User: The target is the iron-sulfur cluster assembly protein CyaY from a Gammaproteobacteria bacterium: MTDTLTEQAFHALLDDLMFAIEDEVDTLDDDFDFDRTSGQLVITFPNTSQVIVSRQVVQQQLWVAAKSGGFHLTYEASDWVCQSTSERLWVLLARVFQEQWRADSTAFNHLT

The starting antibody Fv, with heavy (HC) and light (LC) chains each numbered sequentially: VH: EVQLVESGPGLVKPSETLSLTCTVSRFLEKGYTWTWIRQPPGKGLEWIGGISYRLNIDYSSWAKSRVTISVDTSKNQFSLKLSSVTAADTAVYYCARMPRNINYMDKDSNLWGQGTLVTVSS VL: DIQMTQSPSSLSASVGDRVTITCQSIKSDKYLRVGWYQQKPGKAPKLLIYETSNLLSGVPSRFSGSGSGTDFTLTISSLQPEDFATYYCAGLHLLKLLMTFGQGTKVEIK

Advisor: Every structure here, and every gain or loss of binding, is computed rather than measured.

User: What do HC N56R, Y104R and N110D do? N56 grazes target F19 and R36, Y104 rests on target T27, and N110 has no stable contact.

Advisor: They are predicted to boost binding, making this mutant the current lead. HC R56 forms a salt bridge with target D16 and packs against F19. HC R104 keeps T27 and hydrogen-bonds to the D26 backbone. Added positive charge probably suits this acidic surface.

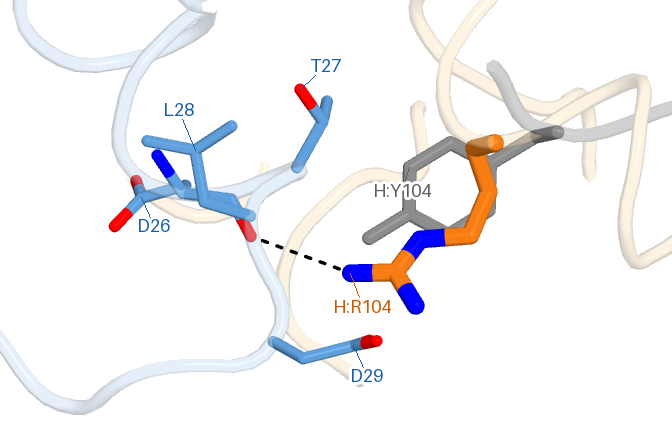
HC Y104R beside target D26 to D29, with the old side chain gray, the new orange and the target blue. The close-ups each come from a single predicted structure, whose polar contacts are dashed; the text counts only contacts that most of the models share.

User: Next come HC K30Q, R54K and R56T with LC L95F. The old HC residues pair with target D31, D26 and D16 respectively, while L95 sits against target A20 and W90.

Advisor: Affinity is expected to be sharply reduced. No reliable pose emerges, so the new contacts are unknown, though removing two positive charges may contribute.

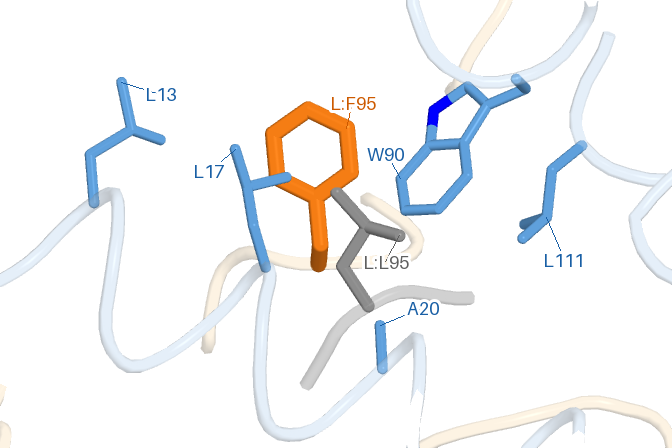
LC L95F near target L17, A20 and W90.

User: What about HC W34Y, Y53F and N103D? W34 has no lasting contact, Y53 leans on target D26, and N103 hydrogen-bonds to target E24 and T27.

Advisor: This mutant is predicted to diminish binding. HC F53 keeps D26, but HC D103 loses both hydrogen bonds, and a salt bridge between HC K107 and target D29 disappears. These polar losses may be responsible.

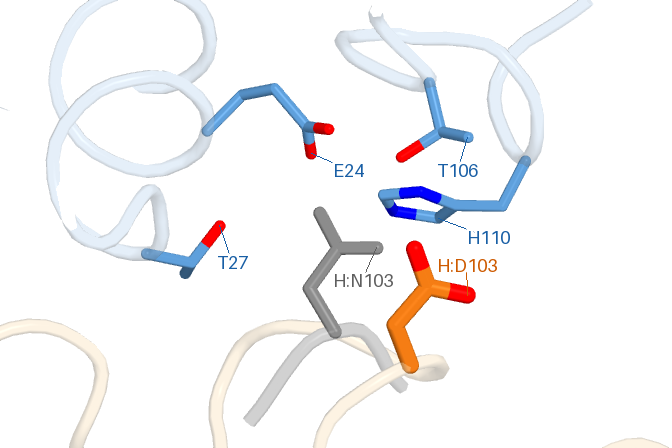
HC N103D with target E24, T27 and T106.

User: And HC Y53W, R100G and R104Y with LC K96R? In order, they touch target D26, D23, D26 plus T27, and D16.

Advisor: Together they are expected to reduce affinity. HC W53 gains a hydrogen bond to target D26 and LC R96 keeps the D16 salt bridge, but HC G100 and Y104 lose hold of the target. Giving up two arginines likely outweighs the gain.

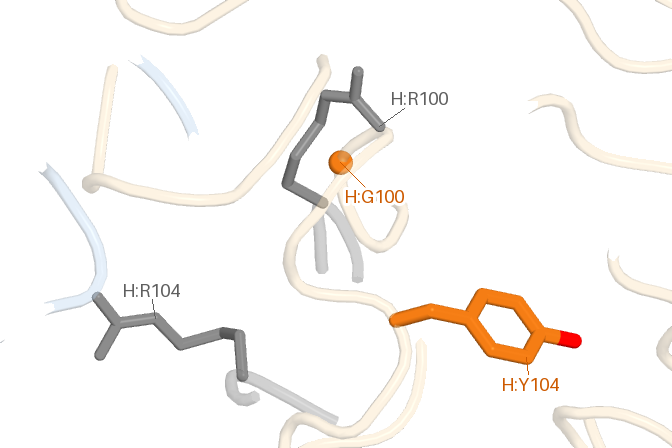
HC R104Y and R100G, with the old binder overlaid on the new pose.

User: Consider HC R56H, I102P and R104Y with LC M99L. R56 meets target D16 and F19, I102 meets H110, R104 meets D26 and T27, and M99 has no steady partner.

Advisor: The prediction is diminished binding. HC H56, P102 and Y104 preserve the packing, but the D16 salt bridge and D26 backbone hydrogen bond vanish. Packing alone seems a poor replacement for the arginines' polar contacts.

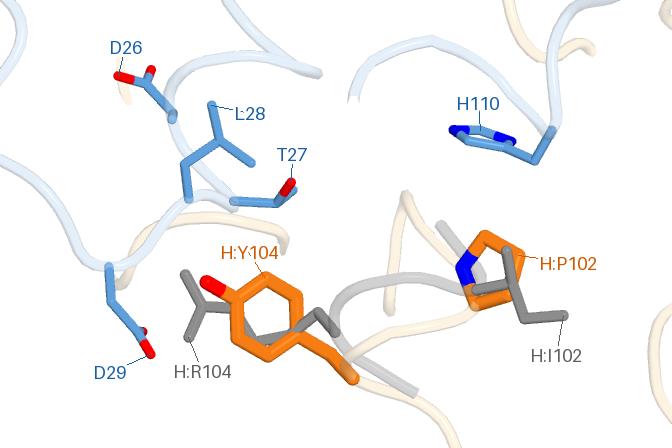
HC R104Y and I102P near target D26, T27 and H110.

User: How do HC T33S, Y53F and I102P fare with LC L92K? Only Y53 and I102 have stable contacts, with target D26 and H110.

Advisor: They are expected to enhance affinity, and this becomes the current lead. Both contacts persist, and HC N101 gains a hydrogen bond to target T27, while others lapse, including the HC K30 salt bridge. The contacts don't explain the improvement.

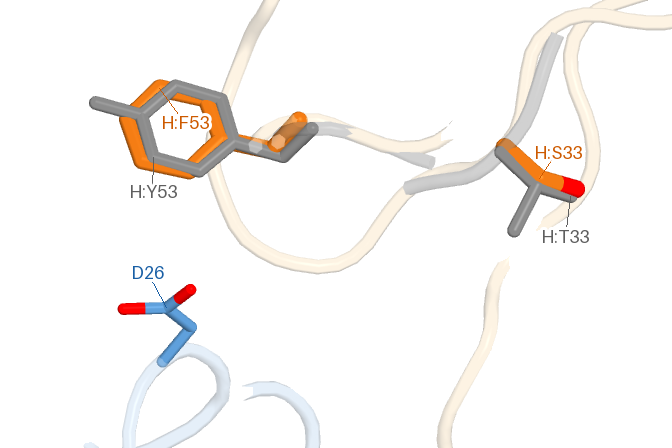
HC Y53F and T33S with target D26.

User: Now take HC G31R, F53R, R100Y and R104I. G31 skims target D26 and T27, F53 rests on D26, R100 pairs with D23, and R104 now only brushes T27.

Advisor: Binding is predicted to diminish. HC R31 and R53 form salt bridges with target D29 and D26, but HC Y100 offers D23 a hydrogen bond in place of one, and I104 loses contact. HC S52 and LC L97 also leave target F19. Where the charges sit seems to matter.

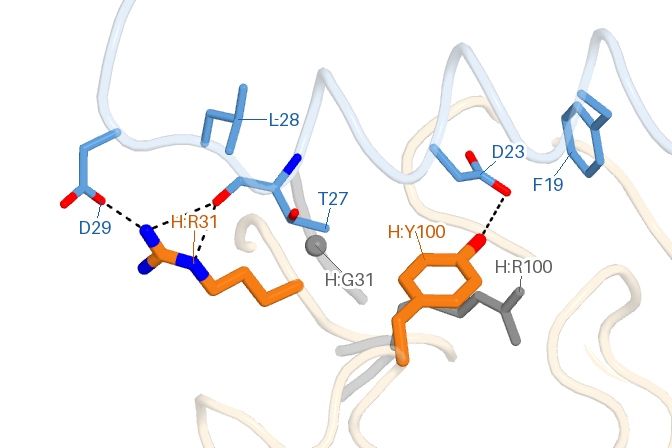
HC R100Y and G31R near target D23, T27 and D29.

User: What happens with HC R104H and LC R33D, L95W and K96Y? These residues brush target T27, hydrogen-bond to the H110 backbone, pack against A20 and W90, and pair with D16, respectively.

Advisor: A large reduction in affinity is expected. LC W95 reaches target L17 and L111 as well, but LC D33 loses H110, Y96 merely packs against D16, and two contacts with F19 go. Bulky rings may displace the loop, and three positive charges are lost.

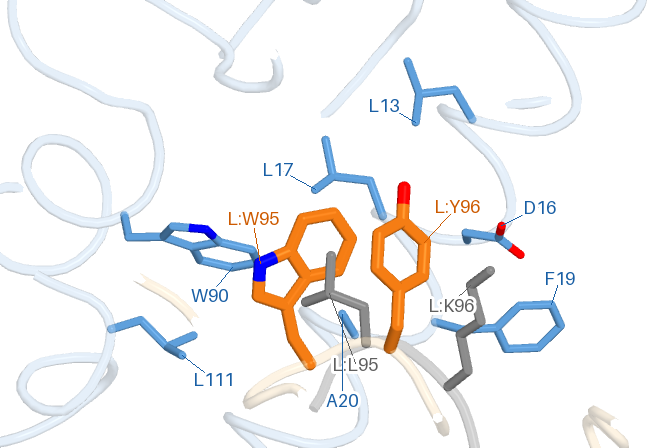
LC L95W and K96Y among target D16, L17, A20 and W90.

User: And HC N103D and D106G with LC T52A and K96T? Only K96 currently has a steady contact, packing and pairing with target D16.

Advisor: This combination is predicted to boost binding and becomes the current lead. LC T96 still touches D16, without the salt bridge. HC R104 now pairs with target E24, hydrogen-bonds to T27 and packs against L28, so its loop may have settled more favorably. N103D, earlier part of a setback, has no hydrogen bonds to lose this time.

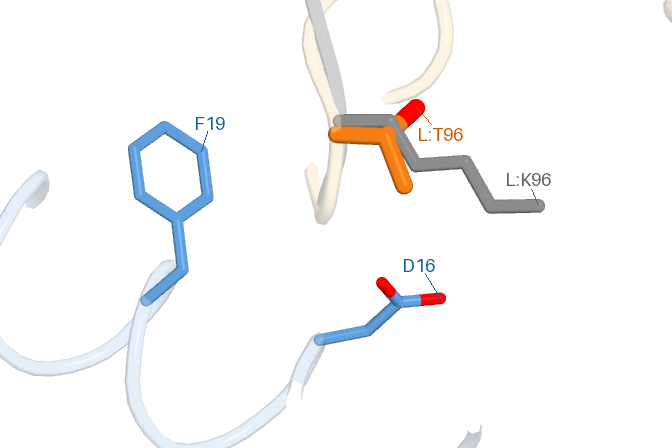
LC K96T beside target D16 and F19.

User: What of HC K30R and R104Y with LC K92D? K30 grazes target D26 and D31, R104 engages target E24, T27, L28 and T106, and K92 has no stable contact.

Advisor: They are expected to reduce affinity. HC R30 gains a salt bridge with target D31, but HC Y104 only skims T27. Losing the arginine's network is a likely cause, and LC D92 adds negative charge against an acidic target.

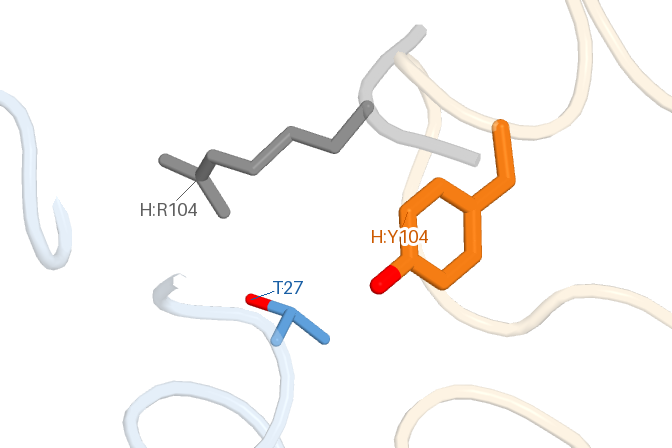
HC R104Y near target T27, with the old binder overlaid on the new pose.

User: Suppose we take HC F53Y and R54Y with LC L94F and L95N. F53 touches target D26, R54 pairs with D26 and touches F34, L94 covers H110 and L111, and L95 covers A20 and W90.

Advisor: That is predicted to diminish binding greatly. HC Y54 hydrogen-bonds to target D26 but cannot form the salt bridge. LC F94 retains only L111, and polar N95 leaves A20 and W90 for D16. Both electrostatic and hydrophobic anchoring probably suffer.

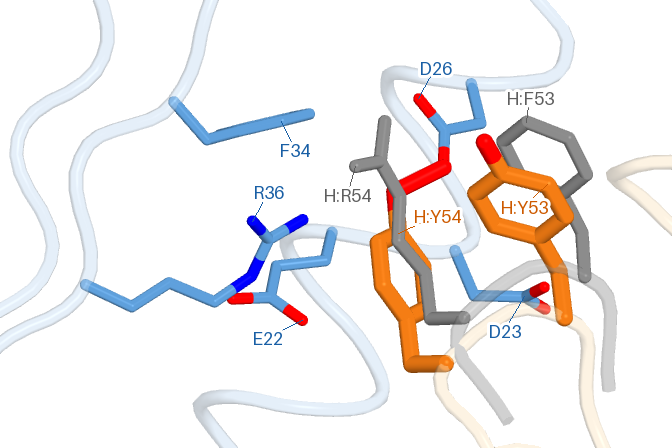
HC R54Y and F53Y near target E22, D26, F34 and R36.

User: How about HC S52T with LC L94Y and L95I? S52 lies against target F19, and the leucines against H110, L111, A20 and W90.

Advisor: Expected affinity is greatly reduced. HC T52 loses F19, LC Y94 loses L111, and HC R104 gives up its E24 salt bridge, although LC I95 keeps A20 and W90. Side-chain shape seems important here, even for modest substitutions.

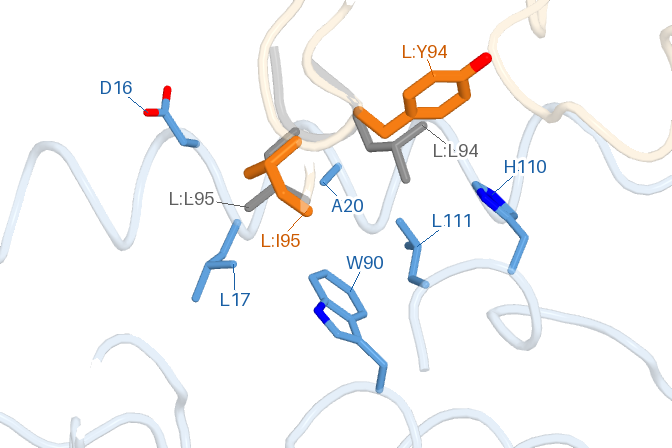
LC L95I and L94Y near target A20, W90, H110 and L111.

User: What follows from HC K30L and F53Y with LC K30I and E51I? HC K30 grazes target D26 and D31, F53 touches D26, LC K30 pairs with D79, and E51 hydrogen-bonds to H110.

Advisor: Diminished binding is predicted. HC L30 and LC I30 simply pack against target D26 and D79, while HC Y53 and LC I51 lose contact. Hydrophobic side chains likely serve these polar partners poorly.

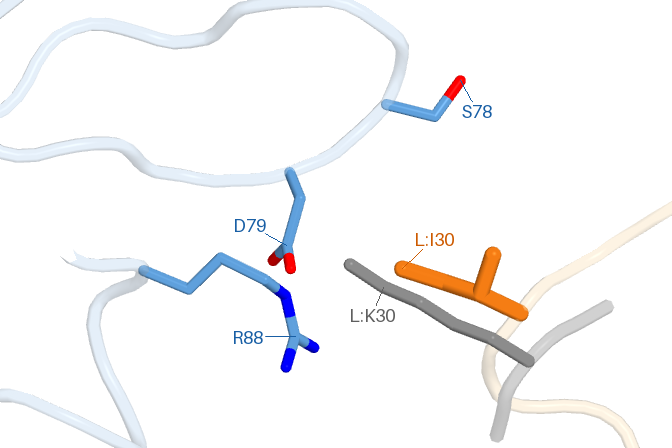
LC K30I beside target S78, D79 and R88.

User: And HC R56F and R104N with LC T96W? R56 holds target D16 and F19, R104 spans E24, T27, L28 and T106, and T96 touches D16.

Advisor: This mutant is expected to reduce affinity substantially. HC F56 keeps F19 without the salt bridge, and HC N104 only brushes T27. LC W96 spreads onto target L17 and A20, perhaps crowding LC L95, which loses A20.

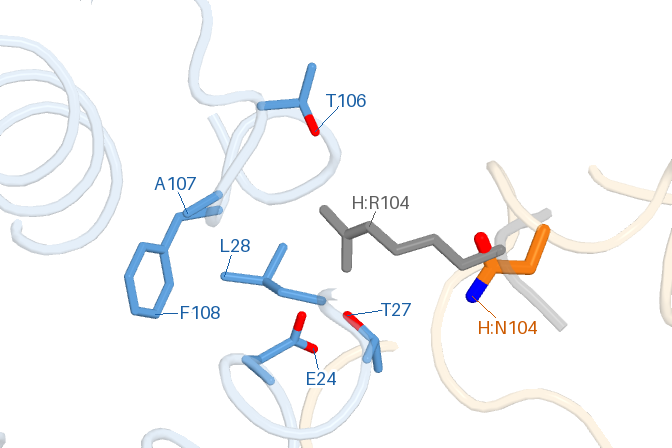
HC R104N near target E24, T27, L28 and T106.

User: Which design is best overall, and what does this target want?

Advisor: The current lead carries HC T33S, Y53F, N56R, I102P, N103D, Y104R, D106G and N110D, plus LC T52A, L92K and K96T. It is predicted to boost binding greatly over the start: VH: EVQLVESGPGLVKPSETLSLTCTVSRFLEKGYSWTWIRQPPGKGLEWIGGISFRLRIDYSSWAKSRVTISVDTSKNQFSLKLSSVTAADTAVYYCARMPRNPDRMGKDSDLWGQGTLVTVSS VL: DIQMTQSPSSLSASVGDRVTITCQSIKSDKYLRVGWYQQKPGKAPKLLIYEASNLLSGVPSRFSGSGSGTDFTLTISSLQPEDFATYYCAGKHLLTLLMTFGQGTKVEIK

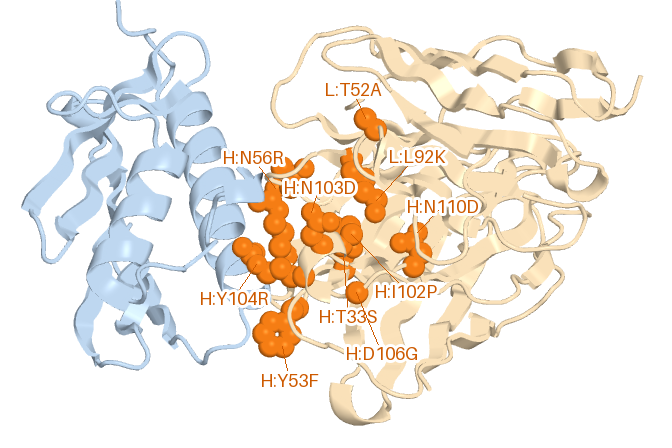
The final complex, with the target pale blue, the binder pale orange and substituted side chains as orange spheres.

Substitutions always come in groups, so individual roles are inferred. The predictions favor long, positive side chains facing the target's acids: HC R54 at D26, R56 at D16, R100 at D23, R104 at E24, and LC K30 at D79.

They also favor leucines at LC 94, 95 and 97, covering target L111, A20, W90 and F19. Small HC S52 fits against F19, HC F53 rests on D26, and LC Y31 and E51 hydrogen-bond to target W90 and H110. LC 96 can do without its charge when it is a small threonine.

They disfavor replacing those HC arginines, putting bulky rings at LC 94 to 96, and altering LC L95, whose every replacement accompanies a large predicted loss of binding.